Target, Mediator of RNA polymerase II transcription subunit 6 from Cyanidiaceae (possibly one domain of it): MDELNSPLGERAQGASLAHVVWSDPQWLERYPLTFENVLTYFSRSPFYDPTCNNELVRMQMHPELQGEMLYYTQREEELLLGMQGVEYVPLCSSDAHELFIIRKQVRRSADEVHVTNLYYILYGQVYEAPAFSTVLLVRLRQSADFLVRSLGLLRQWLSKKEYGEPGATGHGHEDTLLLQLLRKAQQRNRQL
Starting binder, a 63-residue minibinder: SRKRRLLLKIIDIIEELIRRVRELEEEMEEDEDDEDIDEEIEEILQEIAVGLHAIIPILQMPS

A model of the two together, with the target as the first chain:
Amino acid sequence: MDELNSPLGERAQGASLAHVVWSDPQWLERYPLTFENVLTYFSRSPFYDPTCNNELVRMQMHPELQGEMLYYTQREEELLLGMQGVEYVPLCSSDAHELFIIRKQVRRSADEVHVTNLYYILYGQVYEAPAFSTVLLVRLRQSADFLVRSLGLLRQWLSKKEYGEPGATGHGHEDTLLLQLLRKAQQRNRQL
Amino acid sequence: SRKRRLLLKIIDIIEELIRRVRELEEEMEEDEDDEDIDEEIEEILQEIAVGLHAIIPILQMPS
Repeated sequence: MDELNSPLGERAQGASLAHVVWSDPQWLERYPLTFENVLTYFSRSPFYDPTCNNELVRMQMHPELQGEMLYYTQREEELLLGMQGVEYVPLCSSDAHELFIIRKQVRRSADEVHVTNLYYILYGQVYEAPAFSTVLLVRLRQSADFLVRSLGLLRQWLSKKEYGEPGATGHGHEDTLLLQLLRKAQQRNRQL
Repeated sequence: SRKRRLLLKIIDIIEELIRRVRELEEEMEEDEDDEDIDEEIEEILQEIAVGLHAIIPILQMPS
């Protein structure tokens, strides 16, 4: 076994985690992800700060269950409002629990937080996403109708390809729409 | 393929998030400046942007 399996090696060769994709397949075999348990899953990743306020609250609420399956609840959310420091908030999940978004933030009061990082979990794989500026979010909002139309066309293209339409060469048209969508999103990210 | 199914699923997620933004925008049309609604819209837009960013690693997957 190499040094990467040591406790220090599990941090993925130093401080930078920007290119790390993490998962724990053995955990996922035992526990289907839900909105309530996704933070417990995330807490096993290198992106989790073990000194965060979520960890403090969870140990206080469940001292005999340390390291067991814990659920993110409204009670944890309420307790975090009264604390200062690093916290993680699960923001959403899809109906089928294939995508989750987690926000890392520093809380100074019940009404004052500073967002530091966003993470997404796609089929149990955890990624770090860049922070998006307000300018980019405004541009995304203004493009929502175009985005809906483009996603609808992409869905149609992907469905036809799954049916295996013979000689369906929609590659040119639908690939062009996908490329337009991706270029637009990429362009807006550059205008940070 | 896995790539195709992941793309379809990410599309489902993004479309639902856009629907939630549109519902909140309709709620705002009847009212004053509602800071809670504006903040919720911004949070959902961040989630949409994350979903779009997630398309990149899916496209880079081997089939």

The target offers two kinds of surface. One is helical, with L147, L151, L154 and L158 forming a greasy strip edged by the charged residues R141, D145 and R155. The other is a sheet with nearby loops, where L99, I101, L118, Y120 and L122 lie close to F132.

The binder answers with two helices. Helix 1 sets L7, L8, I11, I14 and I18 along the helical strip, while K9, D12, E15, R22 and E25 pair with target charges. Helix 2 lays L45, V50 and I58 across the target's helices and sheet.

Every structure here, and every gain, loss or tie, is a computational estimate rather than a measurement.

Each design below changes the working design, which is the best one so far.

### Design 1: R5->K and P57->R

Both sites are on the binder. R5, on helix 1, only brushes the target's E162; P57, near the end of helix 2, rests on Y127. Incorporating R5->K and P57->R is predicted to leave affinity about the same, so neither is carried forward. K5 has no steady contact. R57 stays against Y127, and its side chain hydrogen-bonds to the backbone of the target's A18. The extra polar contact may simply be offset by small losses around K9 and I13.

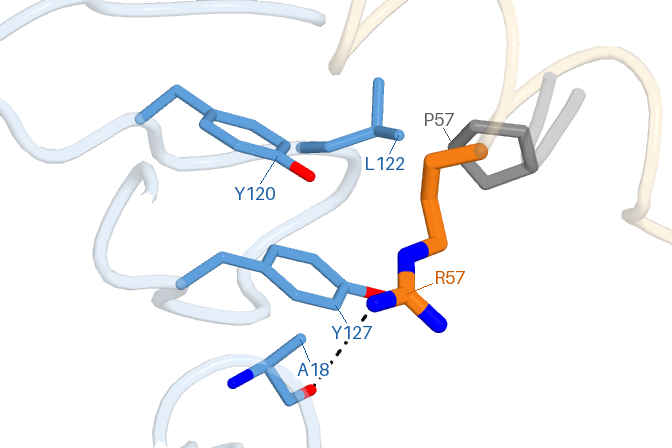
P57->R beside target residues A18, Y120, L122 and Y127, with the old side chain gray, the new one orange and the target blue. Only one of the repeated predictions is pictured each time, with dashes for its possible hydrogen bonds; a bond that most other predictions lack is treated as absent in the text.

### Design 2: L7->T and I11->E

Two nonpolar helix 1 residues become polar. L7 sits on the target's L158, and I11 on L151, L154 and R155. The pair L7->T and I11->E, compared with the working design, is predicted to reduce affinity for the target drastically; both are dropped. The model cannot place this binder reliably, so there are no new contacts to read. A likely reason is that both substitutions put polar groups against a leucine-rich strip, though their shares can't be separated.

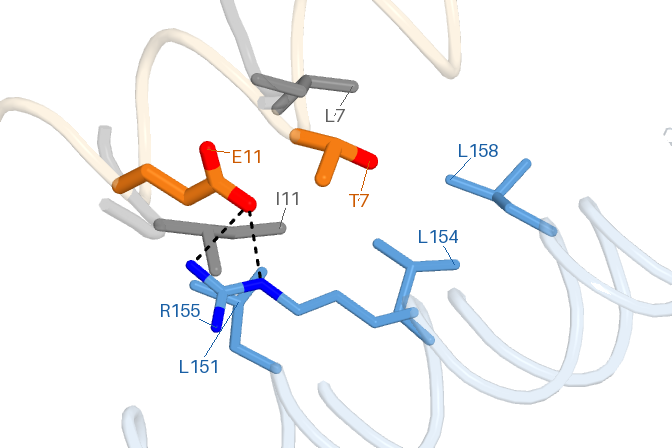
I11->E and L7->T near target residues L151, L154, R155 and L158.

### Design 3: I10->F and E42->D

I10, on helix 1, lightly touches the target's L122. E42, on helix 2, lightly touches T134 and L137. Modelled in complex with the target, the I10->F, E42->D variant is seemingly a far weaker binder, and the working design stands. Again no dependable pose emerges. Since E42->D keeps its charge, the added bulk of F10 is the likelier problem, but nothing here isolates it.

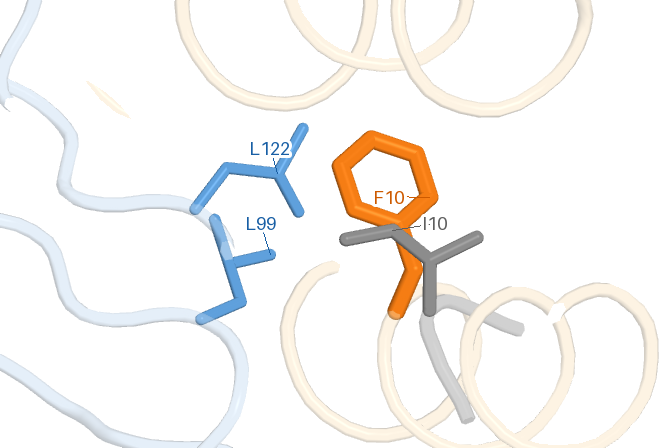
I10->F near target residues L99 and L122.

### Design 4: K9->N and E25->Y

Both old residues are on helix 1 and form salt bridges: K9 with the target's E98, E25 with its R141. Predicted status of K9->N with E25->Y: affinity greatly diminished versus the working design, which is kept. The binding arrangement can't be modelled with confidence. Each substitution removes a charge that had an opposite partner, which probably contributes.

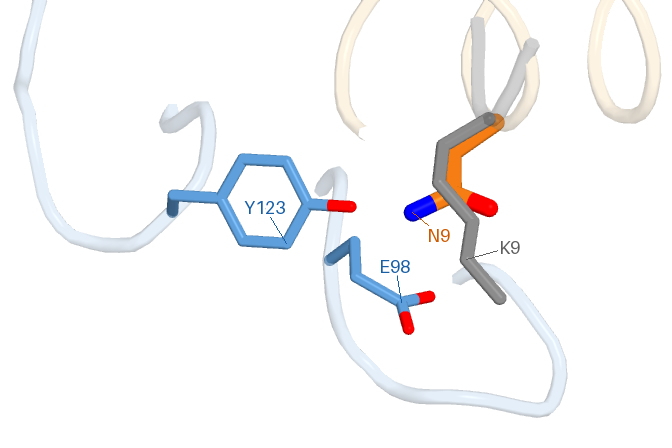
K9->N, laid onto the earlier design's pose, near target residues E98 and Y123.

### Design 5: R19->E and L45->E

R19, on helix 1, has no steady contact with the target. L45, on helix 2, packs against L137 and R141. Following R19->E and L45->E, this binder is expected to bind the target much less tightly, so neither is adopted. No trustworthy pose is available. E45 would put a charge beside the nonpolar L137, a plausible cost even with R141 close by, but R19->E may share the blame.

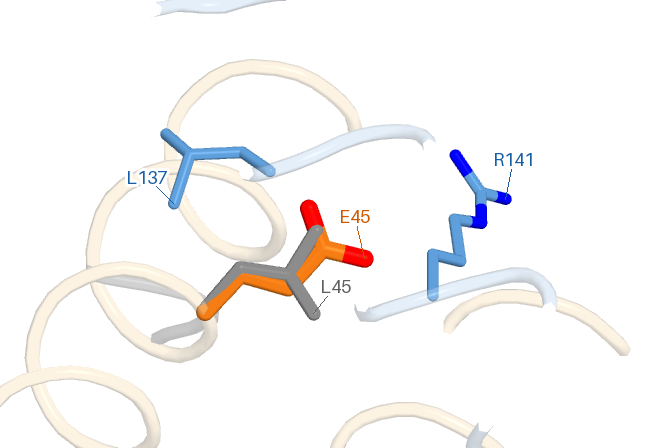
L45->E, laid onto the earlier design's pose, near target residues L137 and R141.

### Design 6: L8->F and A49->L

L8, on helix 1, packs against the target's R155 and L158. A49, on helix 2, touches F132. Incorporating L8->F and A49->L is predicted to reduce affinity, and the working design is unchanged. F8 keeps both of L8's neighbors, while L49 reaches L136, L137 and L140 as well as F132. More contact with a lower prediction is a puzzle that the contacts don't resolve.

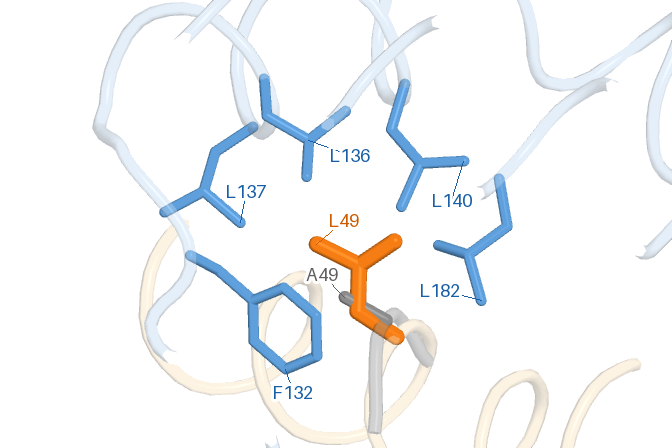
A49->L near target residues F132, L136, L137, L140 and L182.

### Design 7: H53->F and P57->R

Both sites are on helix 2. H53 rests on the target's P130, and P57 on Y127. H53->F with P57->R, compared with the working design, is predicted to enhance affinity for the target, and both are carried forward. The pose shifts. F53 now meets Y120, P130 and F132; R57 hydrogen-bonds to Y120 and packs on L122 and Y127. An aromatic ring suits this aromatic-rich patch, which may explain part of the gain. P57->R made no clear difference alongside R5->K, but that doesn't settle its share here.

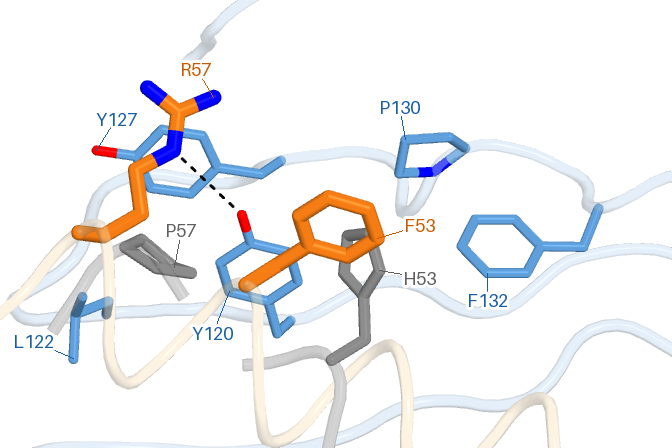
H53->F and P57->R near target residues Y120, L122, Y127, P130 and F132.

### Design 8: R4->F and I11->M

On helix 1, R4 contacts the target's L158 and the acidic E162, while I11 keeps its place on L151, L154 and R155. Modelled in complex with the target, the R4->F, I11->M variant is seemingly a weaker binder, and it is set aside. F4 adds contacts with S159 and Y163, and M11 holds all of I11's neighbors. What F4 lacks is a positive charge near E162, one possible reason for the drop.

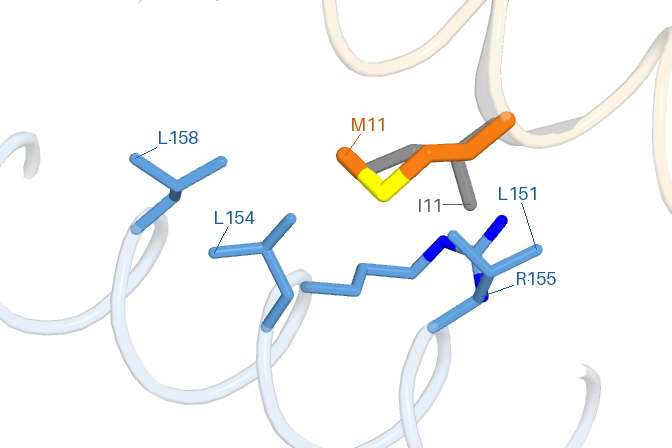
I11->M near target residues L151, L154, R155 and L158.

### Design 9: I41->F and A54->Y

On helix 2, I41 packs on the target's R141, and the small A54 grazes L99, Y120 and L122. Predicted status of I41->F with A54->Y: affinity far below that of the working design, which stays in place. The model gives no pose worth interpreting. Tyrosine is much larger than alanine, so crowding at 54 is a reasonable suspicion, though I41->F is not cleared.

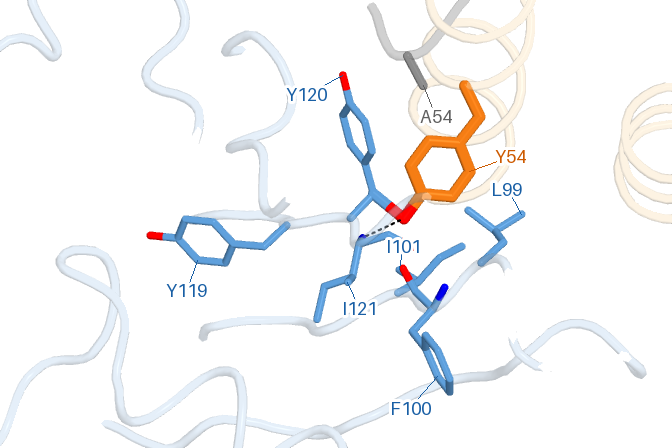
A54->Y near target residues L99, F100, I101, Y119, Y120 and I121.

### Design 10: Q46->M and Q60->N

Q46, on helix 2, packs against the target's L137. Q60, farther along that helix, has no steady contact. Following Q46->M and Q60->N, this binder is predicted to bind the target more tightly, and both join the working design. M46 reaches V115, F132 and L137, while N60 still touches nothing steadily. A nonpolar side chain suits these nonpolar neighbors, so Q46->M is the likelier contributor, though it isn't tested alone.

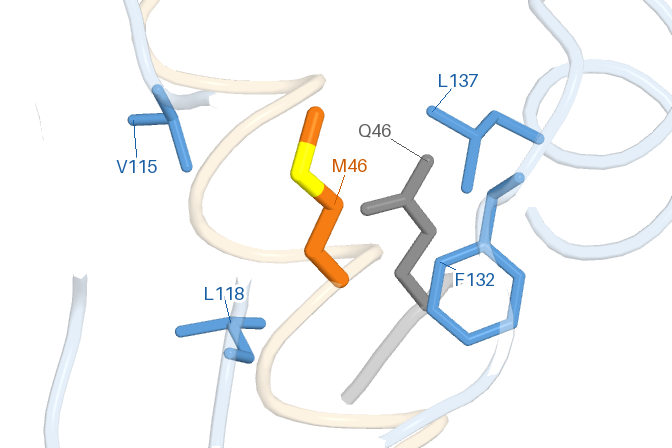
Q46->M near target residues V115, L118, F132 and L137.

### Design 11: K3->H and I13->D

Both sites are on helix 1. K3 lightly touches the target's Y123, and I13 currently has no steady contact. Incorporating K3->H and I13->D is not expected to alter affinity noticeably, and neither is kept. H3 packs on Y123 and hydrogen-bonds to it; D13 only grazes S93. Elsewhere K9 loses its salt bridge with D95, which may cancel what H3 adds.

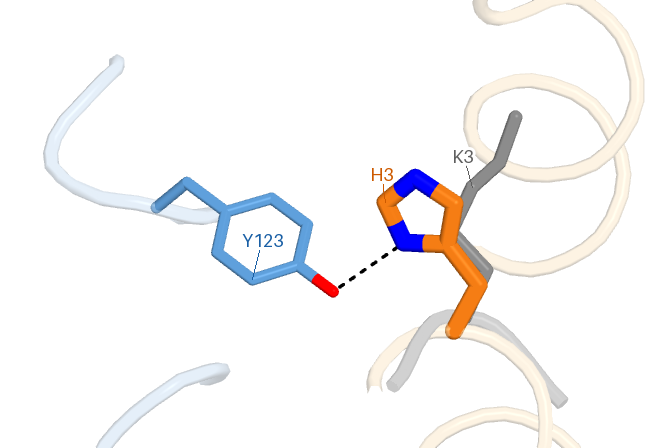
K3->H near target residue Y123.

### Design 12: L8->F and G51->L

L8, on helix 1, still sits on the target's R155 and L158. G51, on helix 2, has no steady contact. L8->F with G51->L, compared with the working design, is predicted to improve affinity for the target, and both are carried forward. F8 keeps the same two neighbors, and L51 lightly touches L99, I101 and L181. The added nonpolar surface may help, but these modest changes don't fully account for the gain.

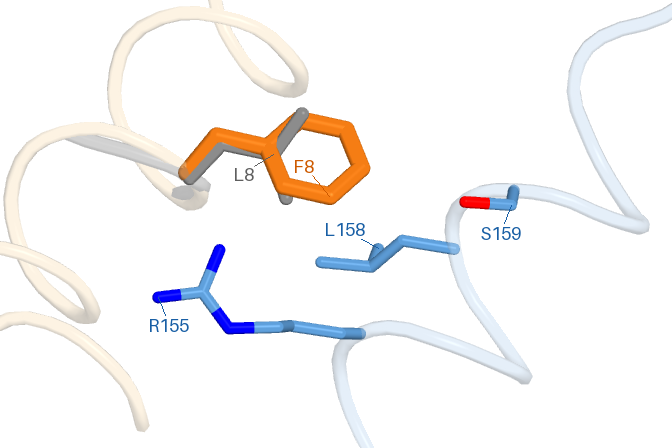
L8->F near target residues R155, L158 and S159, with the old binder laid onto the new pose.

### Design 13: I11->W and I48->Y

I11, on helix 1, packs on the target's L151, L154 and R155. I48, on helix 2, packs on L140. Modelled in complex with the target, the I11->W, I48->Y variant is seemingly a weaker binder, so the working design remains. W11 loses R155, while Y48 gains A144 and L147. The pose shifts, and L7 and I13 lose target leucines. The two larger side chains may force that shift, at a cost to helix 1.

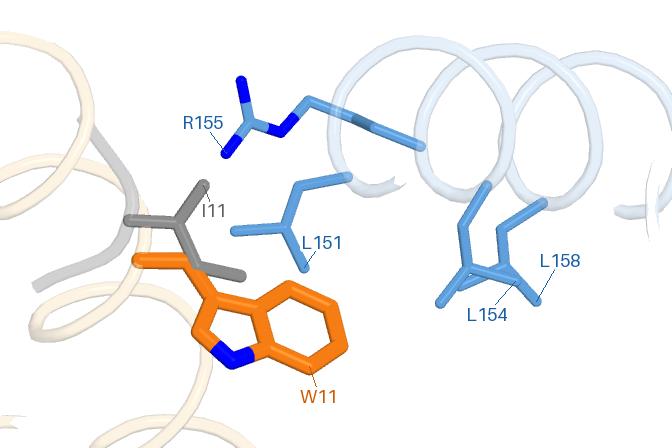
I11->W near target residues L151, L154, R155 and L158.

### Design 14: L45->F and M61->A

L45, on helix 2, packs on the target's L137, L140 and R141. M61, in the tail, covers L122 and Y123. Predicted status of L45->F with M61->A: affinity diminished versus the working design, and neither is retained. F45 no longer reaches L137, A61 has no steady contact, and the pose shifts. Alanine is too short to replace methionine's nonpolar cover, a probable part of the loss.

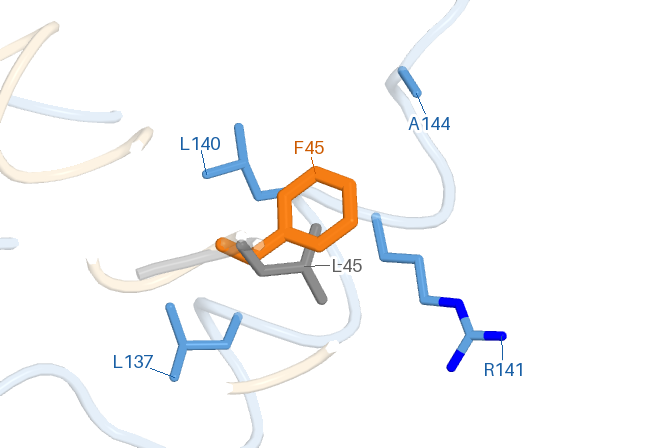
L45->F near target residues L137, L140, R141 and A144.

### Design 15: E47->Q and R57->K

Both sites are on helix 2. E47 packs on the target's L181; R57 hydrogen-bonds to Y120 and packs on Y120, L122 and Y127. Following E47->Q and R57->K, this binder is expected to bind the target about as tightly as the working design, which is left as it is. The Q47 side chain hydrogen-bonds to the backbone of L181, while K57 keeps L122 and Y127 but loses Y120. One polar contact gained and one lost may roughly balance.

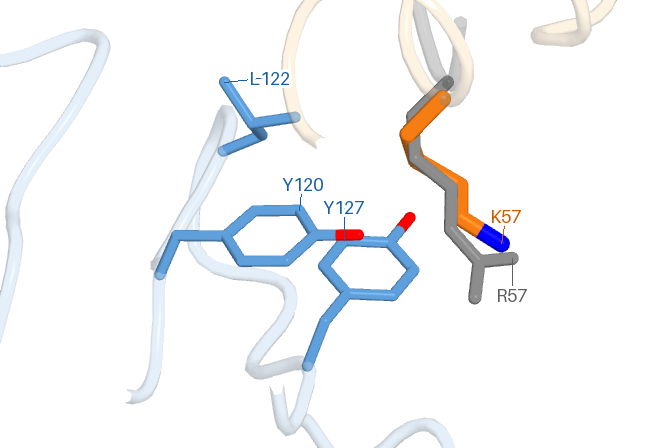
R57->K near target residues Y120, L122 and Y127.

### Design 16: A49->L and I55->A

On helix 2, A49 touches the target's F132, and I55 brushes L151 and L154. Incorporating A49->L and I55->A is predicted to leave affinity essentially where it was, and neither is adopted. L49 adds L136 and L140 to F132, while A55 loses its light contacts. Nonpolar contact gained at one site may offset that lost at the other.

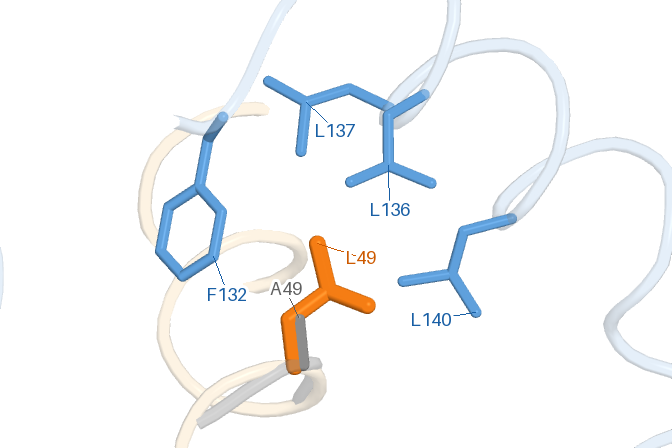
A49->L near target residues F132, L136, L137 and L140.

### The overall best

The strongest prediction belongs to design 12, which carries L8->F, Q46->M, G51->L, H53->F, P57->R and Q60->N. It is expected to bind far better than the starting binder.

Final binder: SRKRRLLFKIIDIIEELIRRVRELEEEMEEDEDDEDIDEEIEEILMEIAVLLFAIIRILNMPS

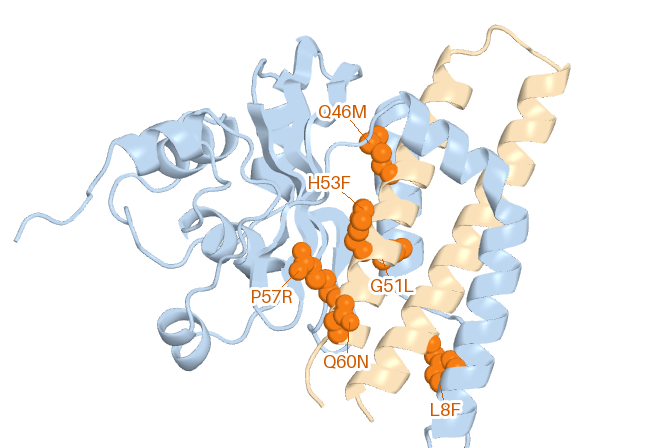
The whole final complex, with the target pale blue, the binder pale orange and the side chains that differ from the start shown as orange spheres.

### What this target wants from a binder

The predictions favor a nonpolar helix 1 face, with L7, I11, I14 and I18 against the target's L147, L151, L154 and L158. Isoleucine looks best at 11: glutamate, methionine and tryptophan all coincide with losses, though always beside another substitution. Phenylalanine at 8 appears in both a weaker and a stronger design, so its value depends on context or partner.

Around that face, matched charges are favored: D12 and E15 with the target's R155, R22 with D145, and E25 with R141. K9 sits near the acidic D95 and E98, but its salt bridge seems dispensable in at least one design.

On helix 2, the predictions favor leucine at 45, methionine at 46 and phenylalanine at 53, facing the target's nonpolar and aromatic residues. Position 57 accepts arginine or lysine near Y127. Position 49 takes alanine or leucine without a clear preference.

Best avoided are polar residues on the leucine strip and, more tentatively, large aromatics at 10 and 54. Since every design changes two positions at once, these remain leads to test one at a time.